User: The target is flagellar protein FliT from the Bacteroidota/Chlorobiota group.

Target sequence: MLQTVLEIGTQLQEALHTGDLDTLANLVARRGELLACLQSMPRPLTPTDQWQHLAANVQEQHHTLMTQLRRMESDLSQRLSNLSRYQQARQRYADPKTPGQQILHHHVHG

Starting binder: SKDFAKILFRPFPELVKALRLIARKKVREIEEKADEGGDGNIDVDEAIKRAFKIFNRFEKPLEKAEEAYKKASQ

Modelled complex:
């Protein structure tokens, strides 16, 4: 079961590289379900070095994934800042909260 | 070993939260590119619909996983 969590973690890293958000969400959901199963299962009282080694690898994967996600978030924030400066040069995106006038007038074509 | 699983995967809600934030920012990027990339008059409504579709597909699997994790943590 921990081996399957590691395999999903590797697939998560690949999906992050390609930016496939649908695959990312599904893989995170599967990883969470496996973790929930692990937490709910009765365990033998056997300490195992192999189990501890696999668990350490999963923990390291989590840290790597969080680092990659933070980098991706930072990159998106910078790209949005650049686009925002372009939008200010053209005119702002119309606010649909203004009743009656803006919705009918600004977005007839758009 | 039950304790090890709980301790090692404790940050799962943070992973979910980070993924949700990334999805929201990706949605906004799609909206702003649609406003800019087609002479700025392209299909903003289509971009918003596409972005909302991504957000909905992202939210459902994460909610299921978070709920299963909460149940197991009781």

All structures and binding outcomes here are computed predictions, not measurements.

Binder Lys26 touches target Leu21, and binder Glu29 forms a salt bridge with target Arg79. What do Lys26→Arg and Glu29→Asp do?

Model: They are predicted to weaken binding, with no reliable pose. The charges are unchanged, so side-chain reach may matter.

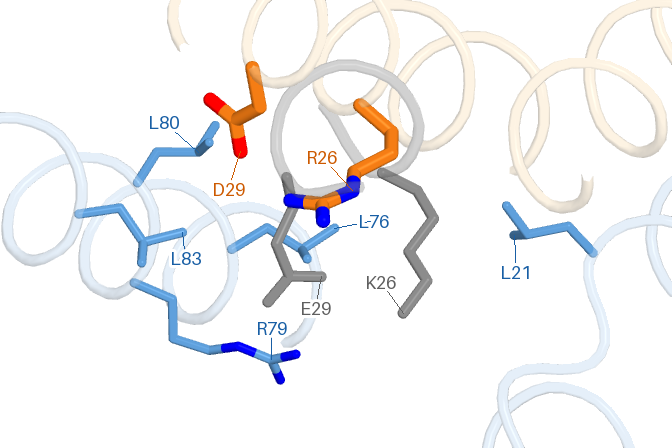
Lys26→Arg and Glu29→Asp overlaid on the earlier pose near target Leu21 and Arg79, with old side chains gray, new ones orange and target residues blue. Dashes in these pictures mark polar contacts in a single prediction; a bond that most other predictions lack is treated as absent in the text.

User: What about Glu29→Leu at that salt bridge, plus Ile54→Val, where isoleucine grazes target Leu21 and Asp22?

Model: This variant comes out ahead in the prediction and becomes the best design so far. Leu29 packs against target Arg79 and Leu80, while Val54 makes no lasting contact. Nonpolar packing may outweigh the exposed salt bridge.

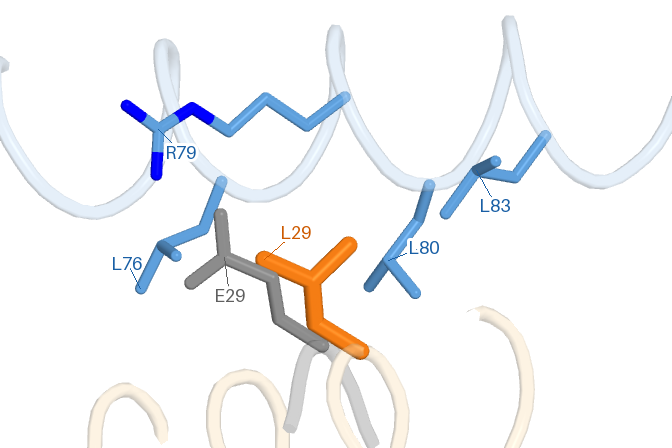
Glu29→Leu beside target Arg79 and Leu80.

User: Next are Leu19→Ala, Leu29→Phe and Ala72→Asn. Leu19 touches target Val28 and Leu69, Leu29 has its new contacts, and Ala72 brushes target Ala36.

Model: The variant is a poorer predicted binder, without a dependable pose. Alanine could leave a cavity, or phenylalanine could crowd its site.

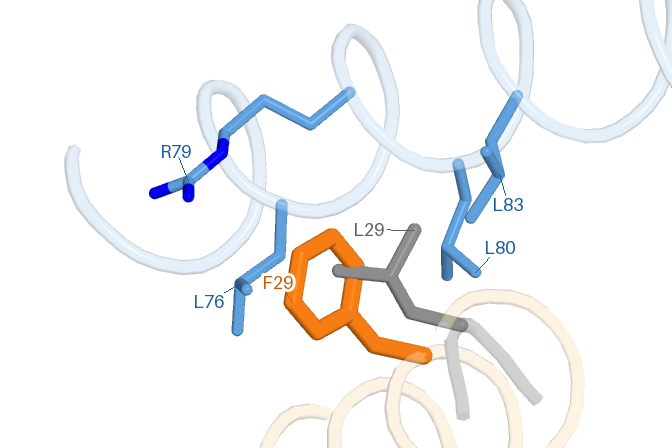
Leu29→Phe near target Arg79 and Leu80.

User: And Leu29→Phe with Leu8→Glu and Glu14→Arg? Leu8 sits against target Leu2, Trp51, Ala55 and Val58; Glu14 hydrogen-bonds to target His62.

Model: A large predicted loss follows, and the pose is uncertain. Burying a charge in that hydrophobic patch is one plausible cause.

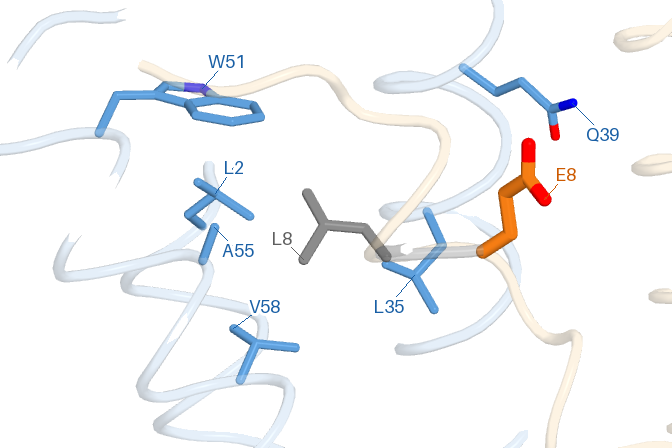
Leu8→Glu overlaid on the earlier pose near target Trp51 and Val58.

User: How do Pro11→Leu, Leu15→Tyr and Lys33→Tyr fare? The old residues touch target His62, Leu65 and Leu83, respectively.

Model: They badly underperform in silico, with no trustworthy pose. All add bulk, and Tyr15 may fit poorly against the nonpolar surface.

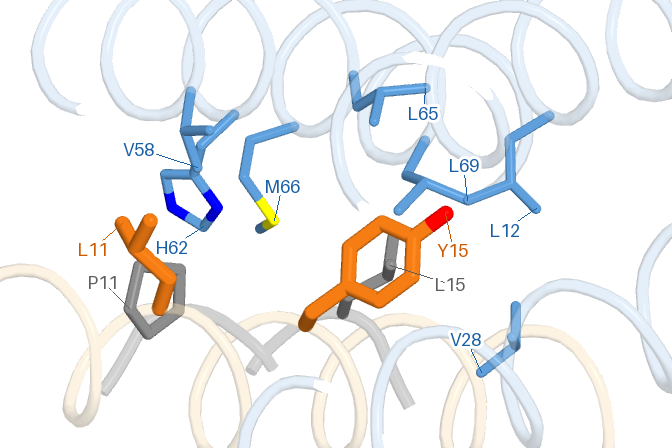
Leu15→Tyr and Pro11→Leu near target Leu65 and His62.

User: Consider Pro11→Asp, Phe12→His and Glu32→Leu. Pro11 meets target His62, Phe12 covers target Val28, Arg31, Gly32 and Leu35, and Glu32 skims target Leu80, Leu83 and Gln87.

Model: Together they are predicted to strengthen binding, and all are kept. Asp11 stays against His62, and His12 retains the ring's packing while hydrogen-bonding to Arg31. Leu32 rests on Leu83, with a backbone hydrogen bond to Gln87. Both the added bonds and the packing could contribute.

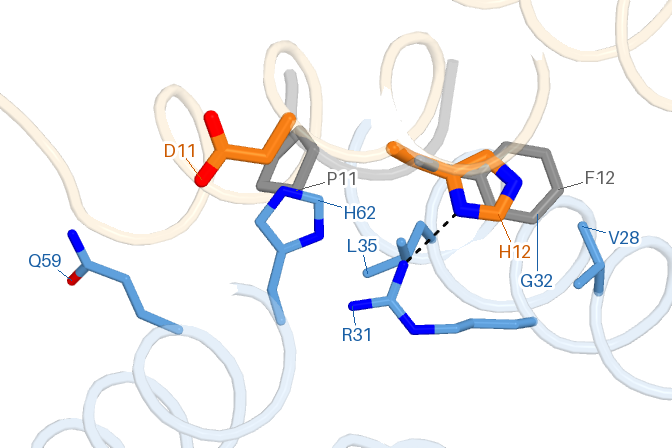
Phe12→His and Pro11→Asp beside target Arg31 and His62.

User: What of Phe4→His, Leu19→Ala and Leu32→Gly? Phe4 lies against target Trp51 and Ala55, Leu19 against target Val28 and Leu69, and Leu32 against target Leu83.

Model: This variant falls far behind in the prediction, and the binder shifts. His4 keeps only Ala55, while Ala19 and Gly32 just graze target Leu69 and Gln87. Losing hydrophobic surface along the helix is the likely reason.

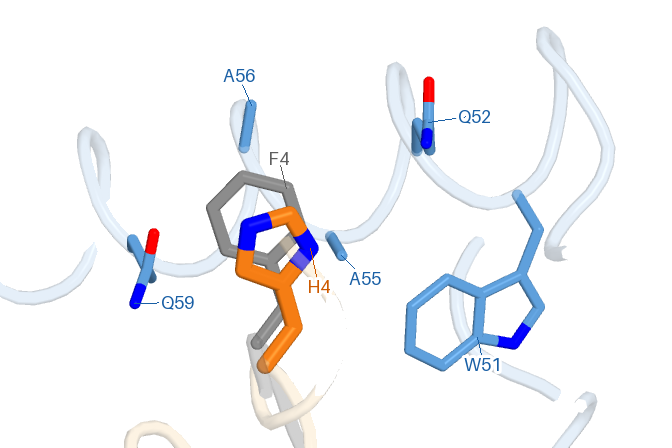
Phe4→His near target Trp51 and Ala55.

User: Suppose that phenylalanine changes by Phe4→Gln, alongside Ala68→Leu, where alanine has no stable target contact?

Model: The result is a much poorer predicted binder with no reliable pose. Glutamine may be a weak substitute for a ring beside target Trp51, though either replacement could be responsible.

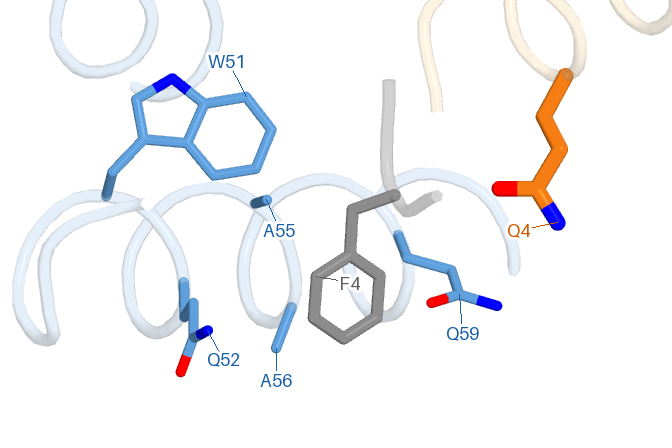
Phe4→Gln overlaid on the earlier pose near target Trp51.

User: And Asp11→Gln with Leu15→Ile? Asp11 touches target His62; Leu15 touches target Arg31, Met66 and Leu69.

Model: Predicted binding is about level, so neither is adopted. Gln11 still meets His62, and Ile15 contacts His62 and Leu69. Position 11 apparently need not be charged.

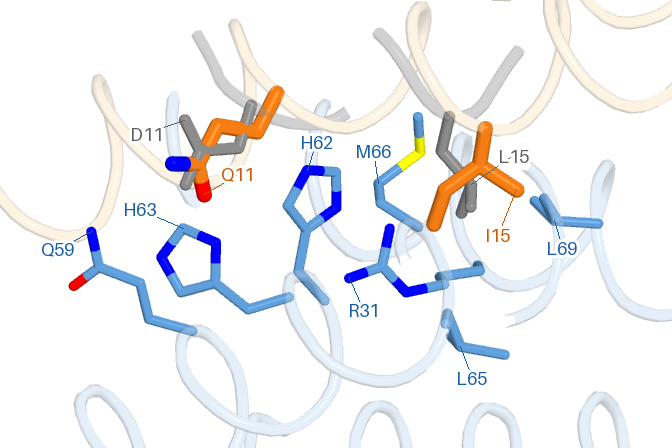
Leu15→Ile and Asp11→Gln near target His62 and Leu69.

User: What happens with Glu36→Ile, Phe58→Leu and Pro61→Ala? Glu36 touches target Tyr86, Phe58 covers target Leu21, Leu24 and Ala25, and Pro61 brushes target Ala29.

Model: They bring a predicted gain and carry forward. Ile36 packs against target Leu83, Tyr86 and Gln87, its backbone hydrogen-bonding to target Arg90. Leu58 keeps only Ala25, and Ala61 settles against Ala29. Broader nonpolar packing may help, as may removing a proline from a helix.

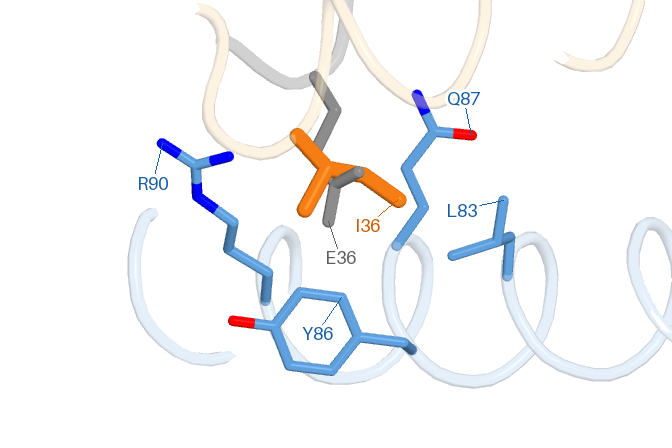
Glu36→Ile among target Leu83, Tyr86, Gln87 and Arg90.

User: Now take Leu15→Phe, Ala23→Tyr and Leu32→Arg. Leu15 nestles among target Val28, Arg31, Leu65, Met66 and Leu69; Ala23 grazes target Leu21; Leu32 rests on target Leu83.

Model: These are predicted to weaken binding sharply. Phe15 reaches target Leu12, Tyr23 packs against target Leu21 and Leu24, and Arg32 hydrogen-bonds to target Ser84. But the binder moves, and its His12 loses hydrogen bonds to target Arg31 and Gly32. The larger side chains may force it out of position.

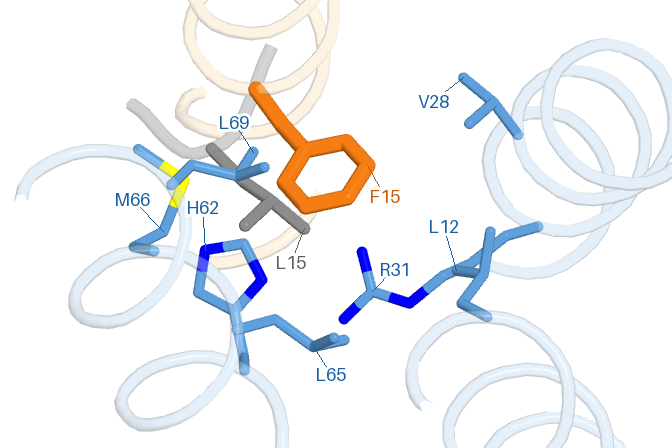
Leu15→Phe near target Leu12, Val28 and Met66.

User: How about Leu15→Ile in that pocket, with Lys2→Arg and Ala68→Leu? Lys2 skims target Arg43, and Ala68 has a backbone hydrogen bond to target Gln39.

Model: This variant outperforms the best design so far in silico and replaces it. Arg2 still skims Arg43, and Ile15 touches only target His62. Leu68 keeps the bond and adds packing against target Gly32 and Ala36, the likeliest benefit. That also casts suspicion on Phe4→Gln in the earlier pairing.

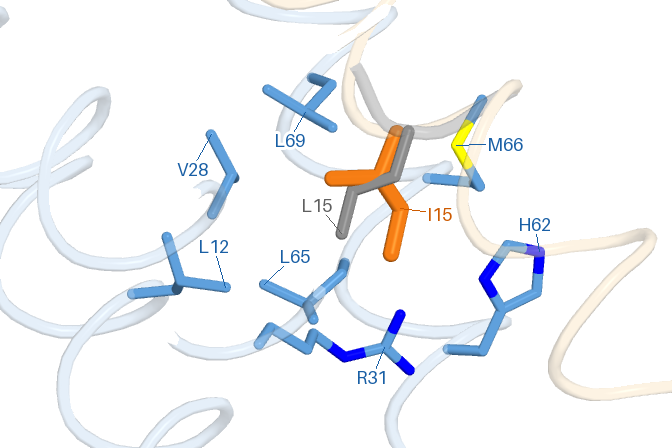
Leu15→Ile near target His62 and Met66.

User: And Ile15→Leu, reversing the replacement beside target His62, with Ile30→Leu, where isoleucine makes no steady contact?

Model: The pair makes a better predicted binder, and both stay. Leu15 regains target Val28, Arg31 and Met66, while Leu30 remains off the interface. Leucine may fill the pocket better or favor the helix, but neither replacement is isolated.

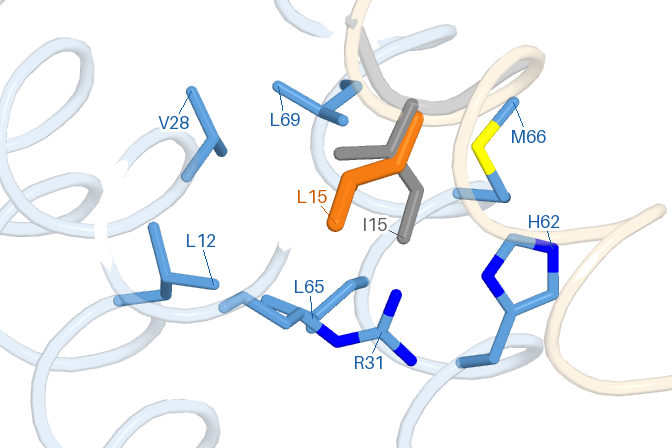
Ile15→Leu among target Val28, Arg31 and Met66.

User: Ala5 brushes target Trp51, and Lys26 touches target Leu21. What do Ala5→Leu and Lys26→Thr do?

Model: They cause a large predicted loss and shift the pose. Leu5 holds no contact, Thr26 just grazes target Leu76, and binder Leu15 leaves target Val28 and Arg31. Threonine may be too short to replace lysine's packing.

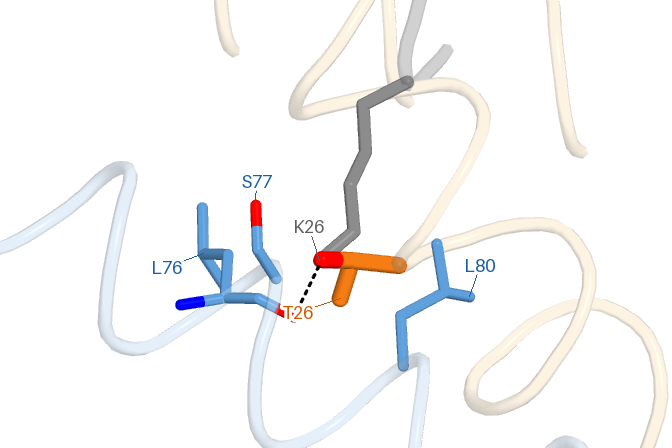
Lys26→Thr near target Leu76, with the old binder overlaid on the new pose.

User: What if Ala5→Leu, beside target Trp51, comes with Leu15→Ile, where leucine touches target Val28, Arg31 and Met66?

Model: The prediction is essentially unchanged, so neither is kept. Leu5 packs against Trp51, and Ile15 against target His62 and Leu69. Leu5 seems tolerated, which points toward Thr26 in the previous variant.

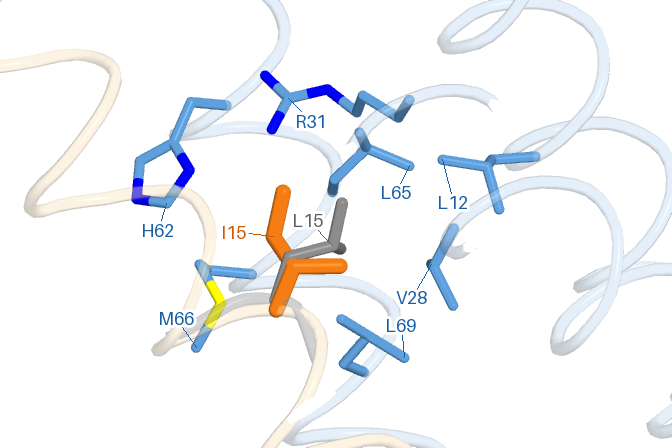
Leu15→Ile near target His62 and Leu69.

User: And Phe4→Gln with Arg28→Lys? Phe4 contacts target Trp51, Gln52, Ala55 and Gln59, while Arg28 skims target Leu80.

Model: The variant comes out far behind in the prediction, with no dependable pose. Every variant lacking Phe4 fares badly, suggesting that its ring is an anchor, though it never changes alone.

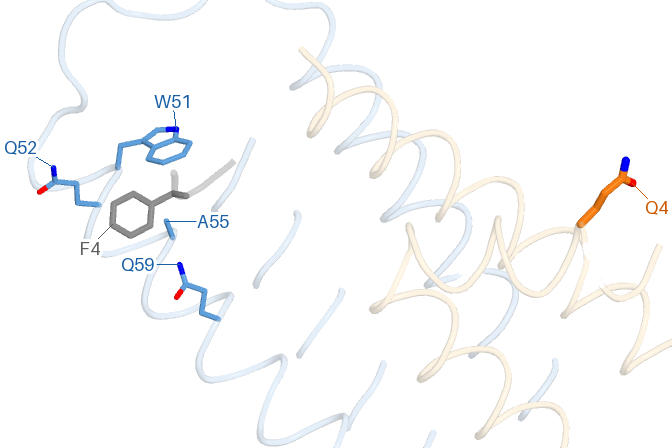
Phe4→Gln overlaid on the earlier pose near target Trp51 and Gln59.

User: Which design is best overall?

Model: The variant that introduces Ile15→Leu and Ile30→Leu is a far better predicted binder than the start, with a confidently modelled interface.

Its sequence: SRDFAKILFRDHPELVKALRLIARKKVRLLELKADIGGDGNIDVDEAIKRAFKVFNRLEKALEKAEELYKKASQ

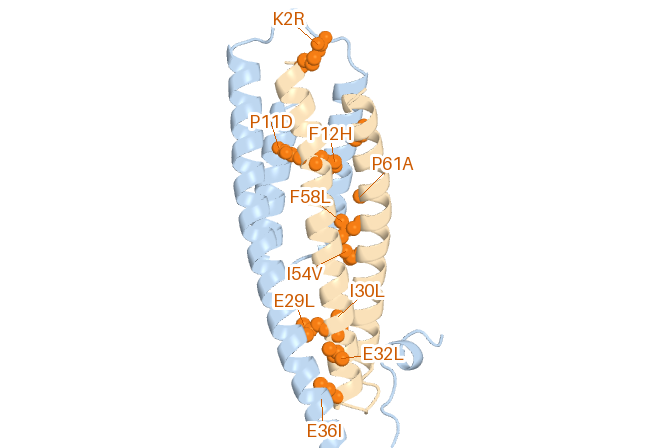
The final complex, with the target pale blue, the binder pale orange and side chains that differ from the start as orange spheres.

User: What does this target want from a binder?

Model: The predictions favor a long, largely hydrophobic face on the first helix. Binder Phe4 and Leu8 cover the target's Trp51 to Val58 region, and Leu15 and Leu19 fit around target Val28, Met66 and Leu69, with isoleucine tolerated at 15. Leu29, Leu32 and Ile36, all originally glutamates, follow the target from Arg79 to Gln87. On the second helix, Leu68 meets target Leu35 and Ala36.

Polar residues suit specific partners: binder His12 with target Arg31, Glu14 with target His62, Lys25 with target Glu73, and Arg57 with target Asp22.

Because replacements come in groups, individual blame is inferred. Still, the predictions favor keeping Lys26 and avoiding polar residues at 4 and 8, aromatic rings at 15 and 29, alanine at 19, and glycine or arginine at 32.